# Substitutions in a minibinder against a Priunavirus beta-sandwich protein

The target is an LtfC/p132/Gp6 beta-sandwich domain-containing protein from Priunavirus, possibly just one domain of it.

Target sequence: MIENRVLDLSVDSKIAFAYVLKFQDVSVDPQGNTTTTDIDITGATFKSSIKDSLDDDGRLITDIDIRVATPNAGIATMTITKDKVDILEKAAVKDREKYNPRIRFVGYYDVIMTMPNKTPIRILEGKVYINDGVTG

Starting binder, 69 residues: SERVRFLFRDEFDGKRRPVELDADYLAGIPMVAAVEIRYLSDGRVVITPYRFRLERDADGRAVARYLPR

Modelled complex:
């Protein structure tokens, strides 16, 4: 069960966005020693959308491209092209965050991962924000 | 293909662990976040985000410089 999978995305305006995802298992023995093992994500597929609402009738703003990069090391990349970032900028609310006026809310995203012969699971979810730079 | 080296800090033992990937997966983006998604045996999930700037070292290799949050 994944209960704490929330990760808000901060997307800089005017440039493409990239995250590297690294998946690991961590075990702790009775003596408190930890063992960290990379999760083999060979054959994993991903689906990720950004929508303006959590409701079933939420409107799609754009999607996020997630690709397996180094499968035996548990590495994938999450990217949003500059053209899609421009779409996020247009969809962002006009009201600015009170404590950081360069940040504007865009919407909600999730990431659904499907391992071979397994049922899909939601591995990440959160809010998407645009950070306006000084250059504008 | 050029490879980029990321240096993650393991929050459980404090050691830094290198990860390399092909720069083509980053589409030439100079500012990259990385997220460790760790599944614990008790069912918890620990998410650790990092910010990196893609730079070149003295040998001309592409490296990711860790940025504080």
């Amino acid at each position: 069960m994944i209960e704490n999978r929330v990760l808000d995305l901060s997307v800089d305006s005017k440039i493409a966005f990239a995250y590297v995802l690294k998946f690991q298992d961590v075990s702790v023995d009775p003596q408190g020693n930890t063992t960290t093992t990379d999760i083999d994500i060979t054959g994993a597929t991903f689906k990720s959308s950004i929508k303006d609402s959590l409701d079933d009738d939420g409107r799609l703003i754009t999607d996020i491209d997630i690709r397996v990069a180094t499968p035996n090391a548990g590495i994938a990349t999450m990217t949003i092209t500059k053209d899609k970032v421009d779409i996020l900028e247009k969809a962002a609310v006009k009201d600015r965050e009170k404590y950081n006026p360069r940040i504007r809310f865009v919407g909600y995203y999730d990431v659904i991962m499907t391992m071979p012969n397994k049922t899909p699971i939601r591995i990440l979810e959160g809010k998407v924000y645009i950070n306006d730079g000084v250059t504008g | 293909s050029e490879r980029v080296r990321f240096l993650f800090r393991d929050e459980f033992d404090g050691k830094r662990r290198p990860v390399e990937l092909d720069a083509d997966y980053l589409a030439g983006i100079p500012m990259v976040a990385a997220v460790e998604i760790r599944y614990l045996s008790d069912g918890r999930v620990v998410i650790t985000p990092y910010r990196f700037r893609l730079e070149r070292d003295a040998d001309g290799r592409a490296v990711a410089r860790y940025l504080p949050r």

The site centers on the target strand from Phe17 to Val28. The binder's third strand pairs with it through backbone hydrogen bonds to target Val20, Lys22, Gln24 and Val26. All structures and binding effects described here are predicted by computation, and none is measured.

Each step makes one substitution in the baseline, the best design so far, and it is carried forward only where stated.

## Step 1. Y25K

What happens when Tyr25, in a binder loop, becomes lysine?

Prediction: Computed binding stays about level, and the baseline stands. Tyrosine lies against target Arg67, Ala69 and Thr77, whereas lysine reaches only Ala69. The ring's wider coverage apparently adds little.

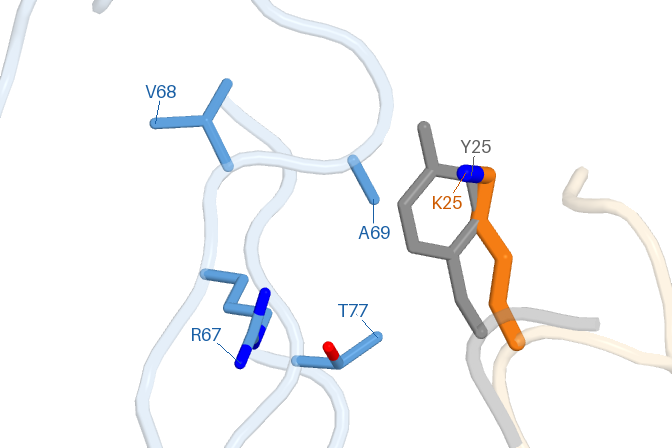
Y25K, with the old side chain gray, the new one orange, and target Arg67, Val68, Ala69 and Thr77 blue. Here and below, any dashes link polar atoms that lie close in one sampled model; a bond that most other predictions lack is treated as absent in the text.

## Step 2. I47H

How does histidine compare with Ile47 in the binder's fourth strand?

Prediction: It is inferior by the score. Isoleucine rests against target Asn4 and Arg5, while the variant cannot be placed reliably. A polar ring may be a poor replacement for a branched hydrocarbon here.

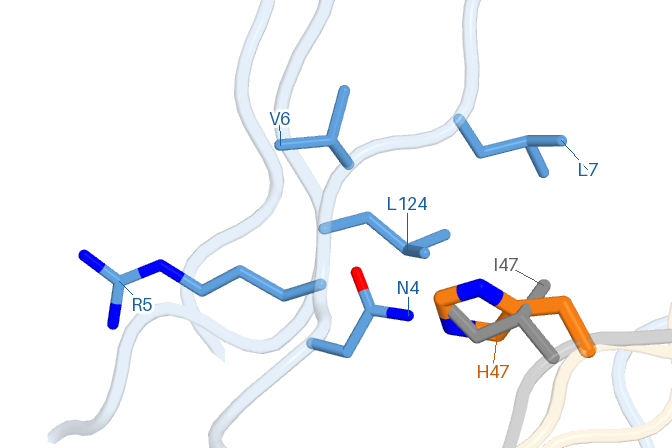
I47H beside target Asn4, Arg5, Val6, Leu7 and Leu124.

## Step 3. E36V

What follows from replacing Glu36, in the binder's third strand, with valine?

Prediction: The modelled interaction gets stronger, and E36V joins the baseline. Glutamate only grazes target Lys22 and Gln24, whereas valine settles against Gln24. Two contacts disappear: binder Tyr25 with target Arg67, and binder Pro49 with target Leu7. Closer packing and valine's preference for strands plausibly outweigh them.

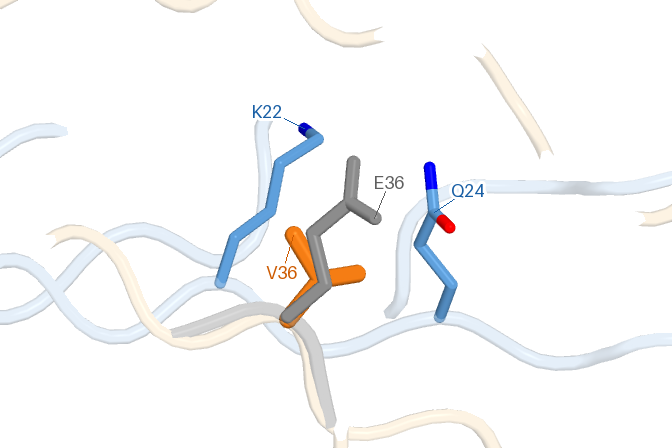
E36V beside target Lys22 and Gln24.

## Step 4. L40V

Does shortening the binder's third-strand Leu40 to valine matter?

Prediction: The substitution is computed to be roughly neutral and is not kept. Both side chains touch target Val26, so either seems large enough. Binder Ser41 gains a hydrogen bond to the backbone of target Val28, without evident benefit.

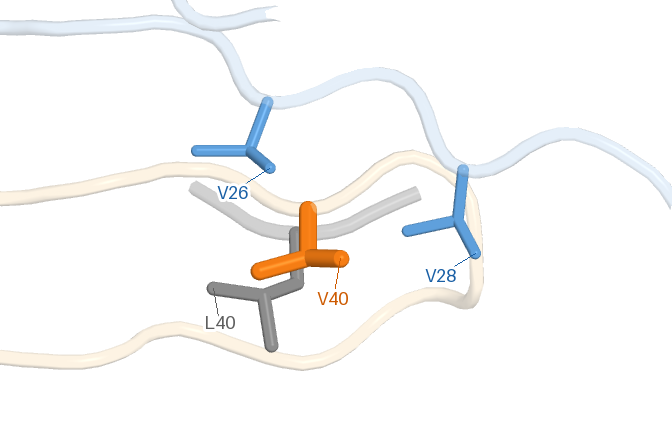
L40V beside target Val26 and Val28.

## Step 5. I37L

What if Ile37, in the binder's third strand, becomes its isomer leucine?

Prediction: The modelled interaction hardly changes, so isoleucine stays. Both residues form backbone hydrogen bonds with target Lys22 and Gln24 and meet target Phe23 and Leu124, a hydrophobic patch that seems to accept either shape. Binder Phe12 loses target Thr34, and binder Val35 loses target Leu21, at little apparent cost.

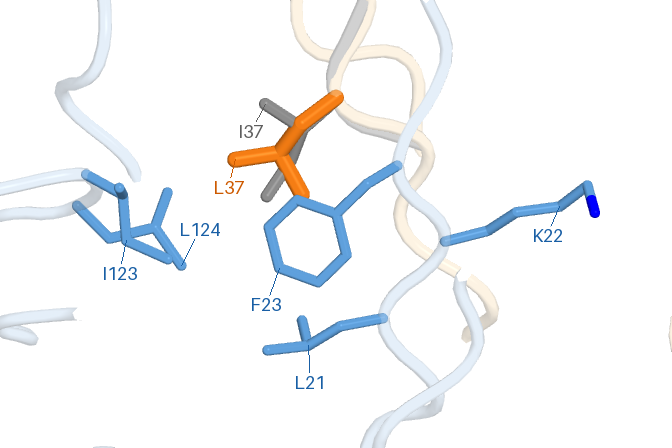
I37L among target Leu21, Lys22, Phe23, Ile123 and Leu124.

## Step 6. F6H

How does the binder fare with histidine replacing Phe6 in its first strand?

Prediction: Computed binding goes down sharply. Phenylalanine contacts target Val20, and the variant has no dependable placement. Losing a hydrophobic ring may disturb that contact or the binder's own fold.

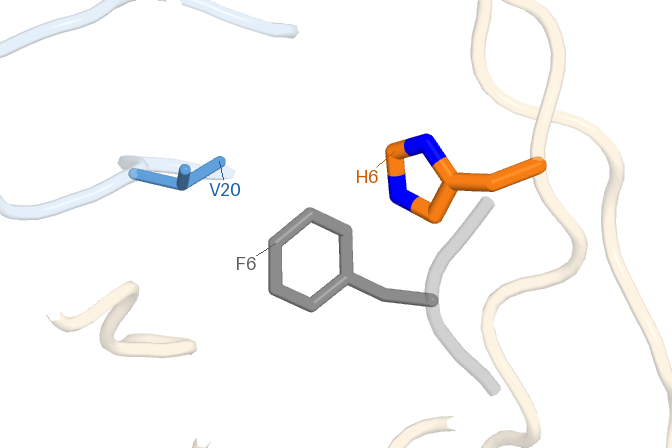
F6H near target Val20, with the variant overlaid on the earlier design's pose.

## Step 7. Y39V

What is the effect of valine in place of the binder's third-strand Tyr39?

Prediction: It is computed to be unfavorable. Both residues pair with the backbone of target Gln24 and Val26 and touch target Ile39. Binder Arg17, Ile37 and Ile47 even gain contacts with target Thr36, Leu21 and Leu124, respectively. The contacts do not explain the decline, though valine may cover the surface less fully.

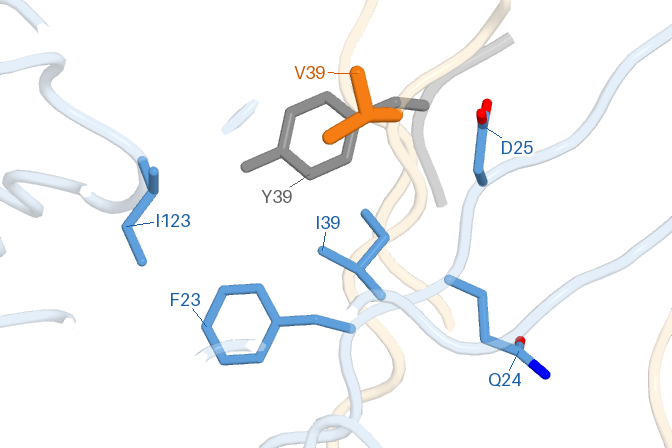
Y39V among target Phe23, Gln24, Asp25, Ile39 and Ile123.

## Step 8. S41A

What happens when Ser41, in a binder loop, loses its hydroxyl?

Prediction: Alanine is about equal by the score and is not adopted. The hydrogen bond with target Val26 joins the two backbones, so it survives the substitution. Elsewhere, binder Val35 loses contact with target Leu21.

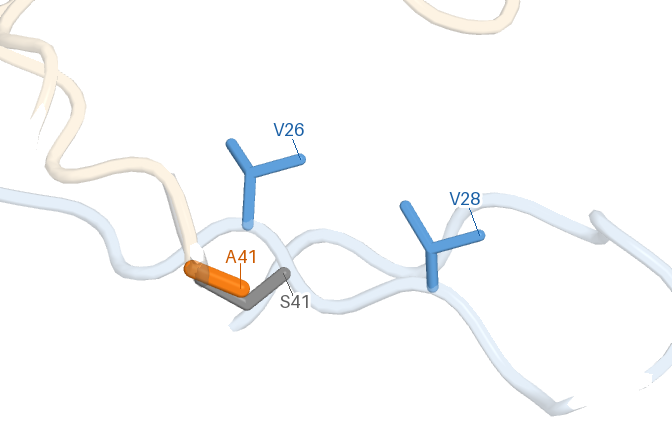
S41A beside target Val26 and Val28.

## Step 9. F8Y

What happens when Phe8, in the binder's first strand, acquires a hydroxyl?

Prediction: Computed binding goes up greatly, and F8Y joins E36V in the baseline. Phenylalanine leans on target Lys22, whereas tyrosine hydrogen-bonds to target Gln24, whose amide suits a hydroxyl partner. Binder Arg17 now meets target Thr36, binder Leu21 meets target Ala69, and binder Ser41 bonds to the backbone of target Val28. The tyrosine may help seat the wider interface.

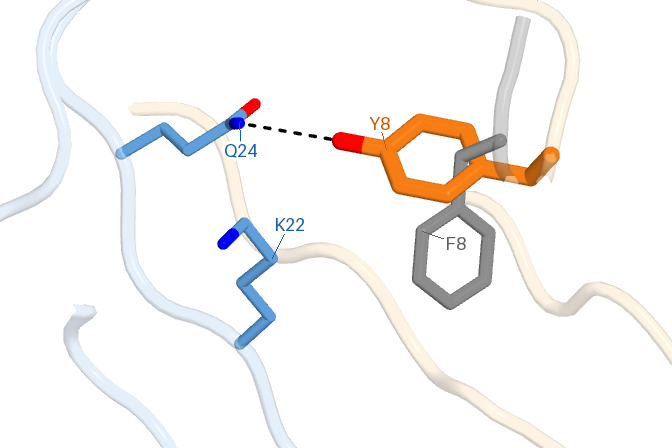
F8Y beside target Lys22 and Gln24.

## Step 10. L7P

How does proline compare with Leu7 in the binder's first strand?

Prediction: The modelled interaction gets weaker. Neither residue consistently touches the target. Binder Val19 gains contact with target Lys22, while binder Ser41 loses its bond to target Val28. Proline restricts the backbone and lacks an amide hydrogen, so it probably distorts the binder's sheet.

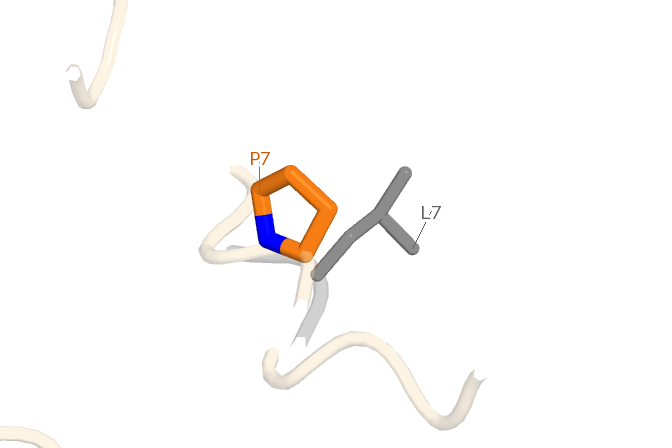
L7P, with no target residue near enough to be drawn.

## Step 11. R17W

What follows from exchanging Arg17, in the binder's second strand, for tryptophan?

Prediction: The variant is far inferior by the score. Arginine lies against target Thr36, while tryptophan merely brushes target Ile75. Binder Phe6 regains target Val20, but binder Leu21 loses target Ala69 and binder Ser41 loses its bond to target Val28. The bulky ring may shift how the binder sits.

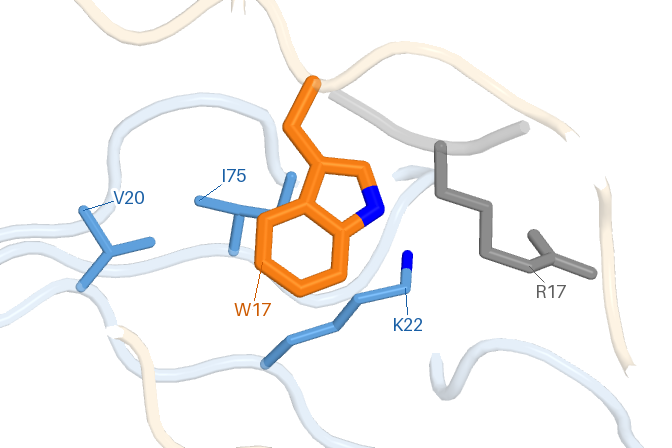
R17W near target Val20, Lys22 and Ile75, with the old binder overlaid on the new pose.

## Step 12. L40V

With E36V/F8Y in place, what does valine do at the binder's third-strand Leu40?

Prediction: Computed binding is again essentially unchanged, and leucine remains. Either residue contacts target Val26, supporting the idea that a modest hydrophobic side chain suffices.

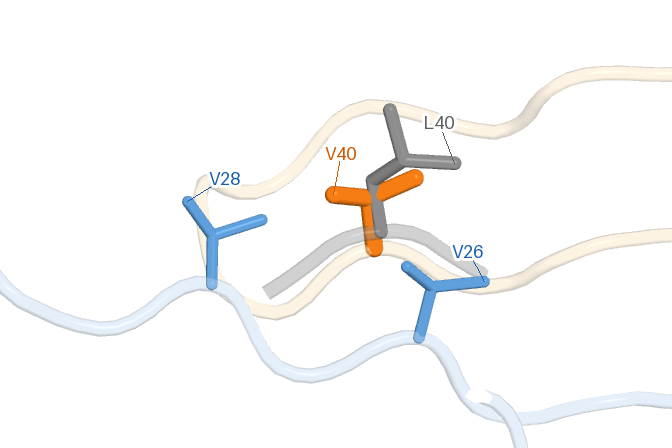
L40V next to target Val26 and Val28.

## Step 13. V35A

What if Val35, in the binder's third strand, is trimmed to alanine?

Prediction: The substitution is computed to be unfavorable. Backbone bonds with target Val20 and Lys22 persist, but of target Leu7, Tyr19 and Leu21, alanine reaches only Tyr19. Binder Leu21 also loses target Val20. New contacts from binder Tyr8, Ala34 and Ile37 apparently cannot make up for an underfilled hydrophobic patch.

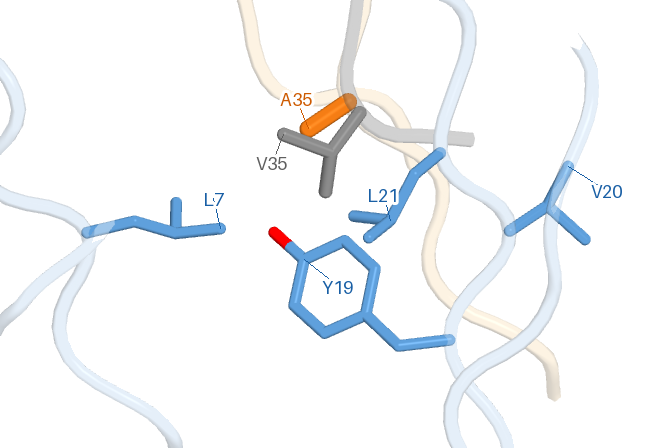
V35A among target Leu7, Tyr19, Val20 and Leu21.

## Step 14. A34W

How does the binder respond to tryptophan at its third-strand Ala34?

Prediction: The modelled interaction holds about steady, and the baseline stands. Alanine skims target Val20, while tryptophan covers target Val20, Lys22 and Ile75. Binder Ile37 and Arg38 gain contacts too. These gains may be cancelled by losses: binder Tyr8 and Glu20 give up hydrogen bonds to target Gln24 and Thr70, respectively, and binder Arg17 leaves target Thr36.

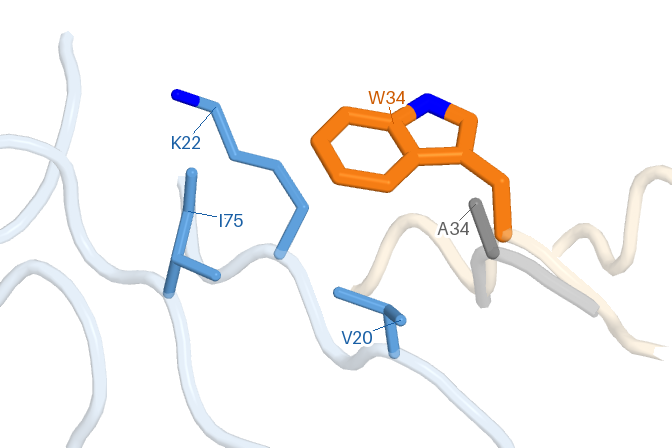
A34W beside target Val20, Lys22 and Ile75.

## Step 15. I47M

What does methionine do in place of the binder's fourth-strand Ile47?

Prediction: Computed binding goes down. Isoleucine touches target Arg5; methionine keeps that contact, adds target Ile2 and Leu124, and pairs with the backbone of Ile2. Binder Glu11 gains target Met1, while binder Leu21 loses target Val20. The contacts do not readily explain the outcome, but together with I47H it suggests that isoleucine's compact, branched shape matters.

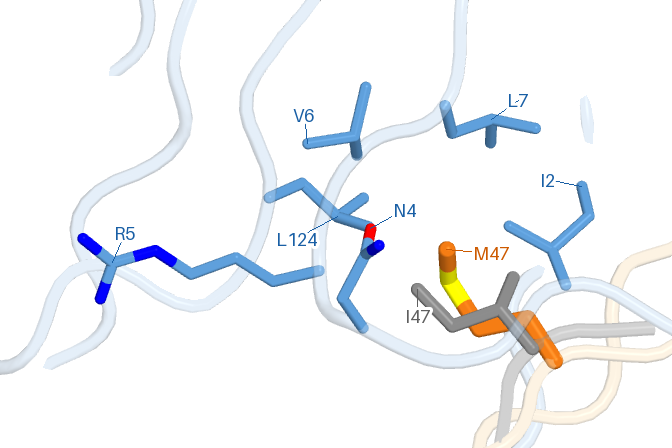
I47M among target Ile2, Asn4, Arg5, Val6, Leu7 and Leu124.

## Step 16. F6H

What does histidine do at the binder's first-strand Phe6 in the E36V/F8Y baseline?

Prediction: Once more, the modelled interaction gets much weaker. Here neither residue holds a lasting target contact. Binder Tyr8 gains target Lys22, but binder Glu20 loses its bond to target Thr70, and binder Leu21 and Tyr25 both leave target Ala69. Phenylalanine probably supports the fold that positions these residues.

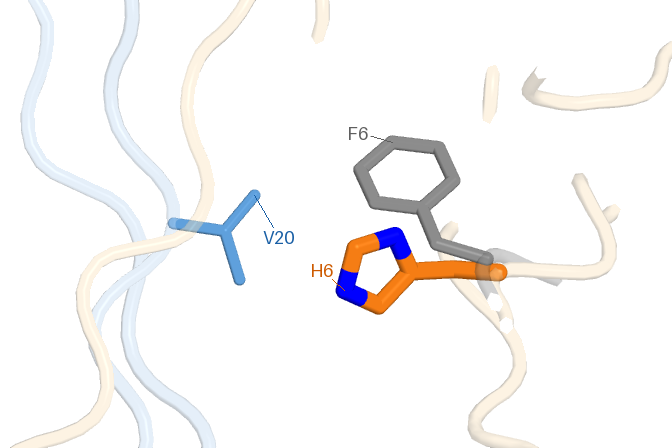
F6H near target Val20.

## Step 17. R17H

How does histidine compare with Arg17 in the binder's second strand?

Prediction: The two are comparable by the score, so arginine stays. Histidine retains the contact with target Thr36 and hydrogen-bonds to target Gln24. Binder Tyr8 gains target Lys22 and binder Asp13 bonds to target Thr36, while binder Ser41 loses its bond to target Val28. This smaller, polar ring seems easier to accommodate than tryptophan.

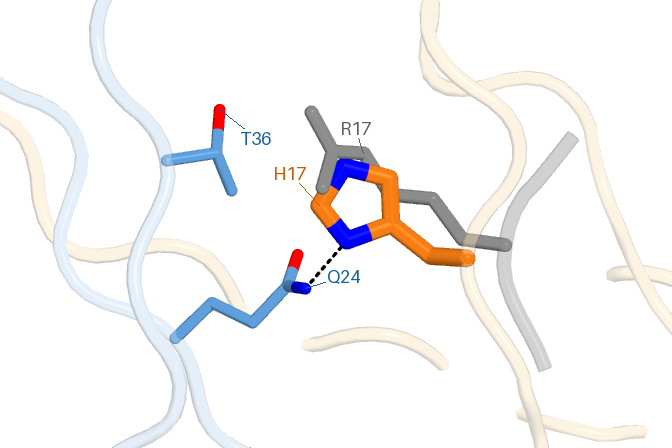
R17H beside target Gln24 and Thr36.

## Step 18. A34V

How does the binder respond to valine at its third-strand Ala34?

Prediction: The variant is far superior by the score, and A34V enters the baseline. Like alanine, valine only skims target Val20, so direct contact does not explain the gain. Elsewhere, binder Val19, Leu26 and Pro30 gain contacts with target Lys22, Val20 and Ile15, respectively. Valine may steady the strand and its neighbors without tryptophan's bulk.

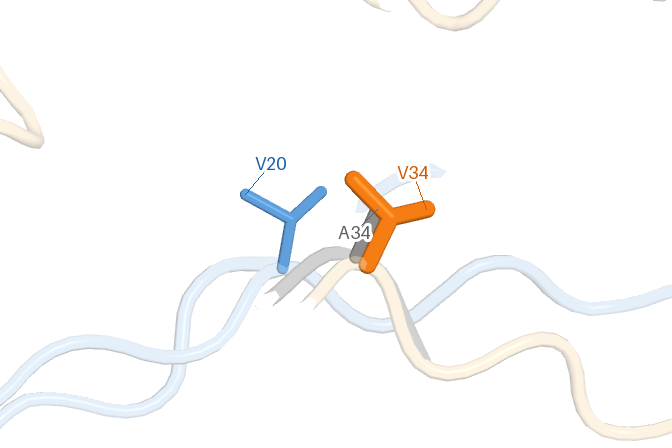
A34V beside target Val20.

## Step 19. F12I

What happens when Phe12, in a binder loop, becomes isoleucine?

Prediction: Computed binding scarcely moves, and phenylalanine is retained. The ring only grazes target Val26, whereas isoleucine rests on target Val26 and Thr34. Binder Leu21 gains target Ile75, but binder Val36 loses target Gln24, possibly offsetting the extra packing.

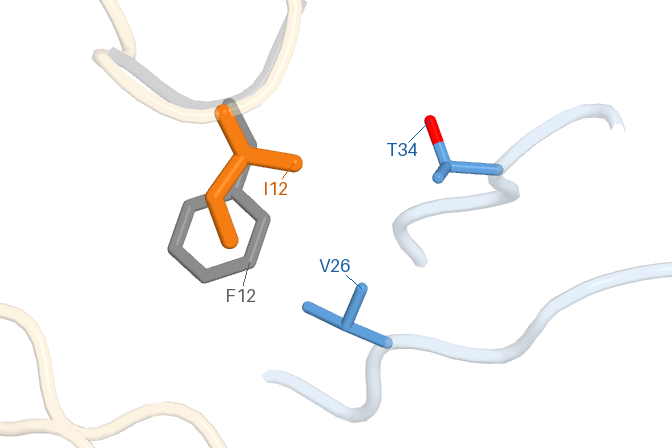
F12I beside target Val26 and Thr34.

## The resulting design

The best design overall is E36V/F8Y/A34V, from step 18, with predicted binding far stronger than at the start.

Final sequence: SERVRFLYRDEFDGKRRPVELDADYLAGIPMVAVVVIRYLSDGRVVITPYRFRLERDADGRAVARYLPR

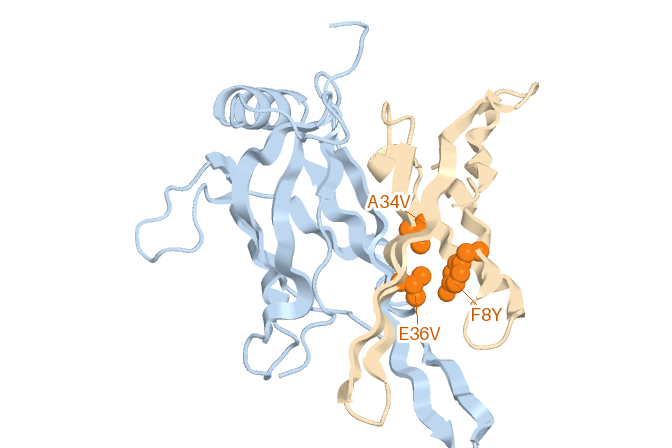
The whole final complex, with the target pale blue, the binder pale orange and the E36V/F8Y/A34V side chains as orange spheres.

## What this target wants from a binder

The predictions favor a binder that extends the target's sheet, with binder positions 33, 35, 37, 39 and 41 hydrogen-bonding to the target backbone from Val20 to Val26. Along this stretch they prefer valine to alanine at 35, against target Leu7, Tyr19 and Leu21, and tyrosine to valine at 39. Isoleucine or leucine serves at 37, leucine or valine at 40, and serine or alanine at 41.

On the strand's other face they favor valine at binder positions 34 and 36, and nearby a tyrosine at 8 that can hydrogen-bond to target Gln24. They also favor keeping binder Phe6 and Ile47, with arginine or histidine at 17.

The binder substitutions they disfavor are histidine at 6, proline at 7, tryptophan at 17, the smaller side chains tried at 35 and 39, and histidine or methionine at 47. Extra contacts alone are a poor guide: the predictions appear to reward side chains that fit the target while supporting the binder's own sheet.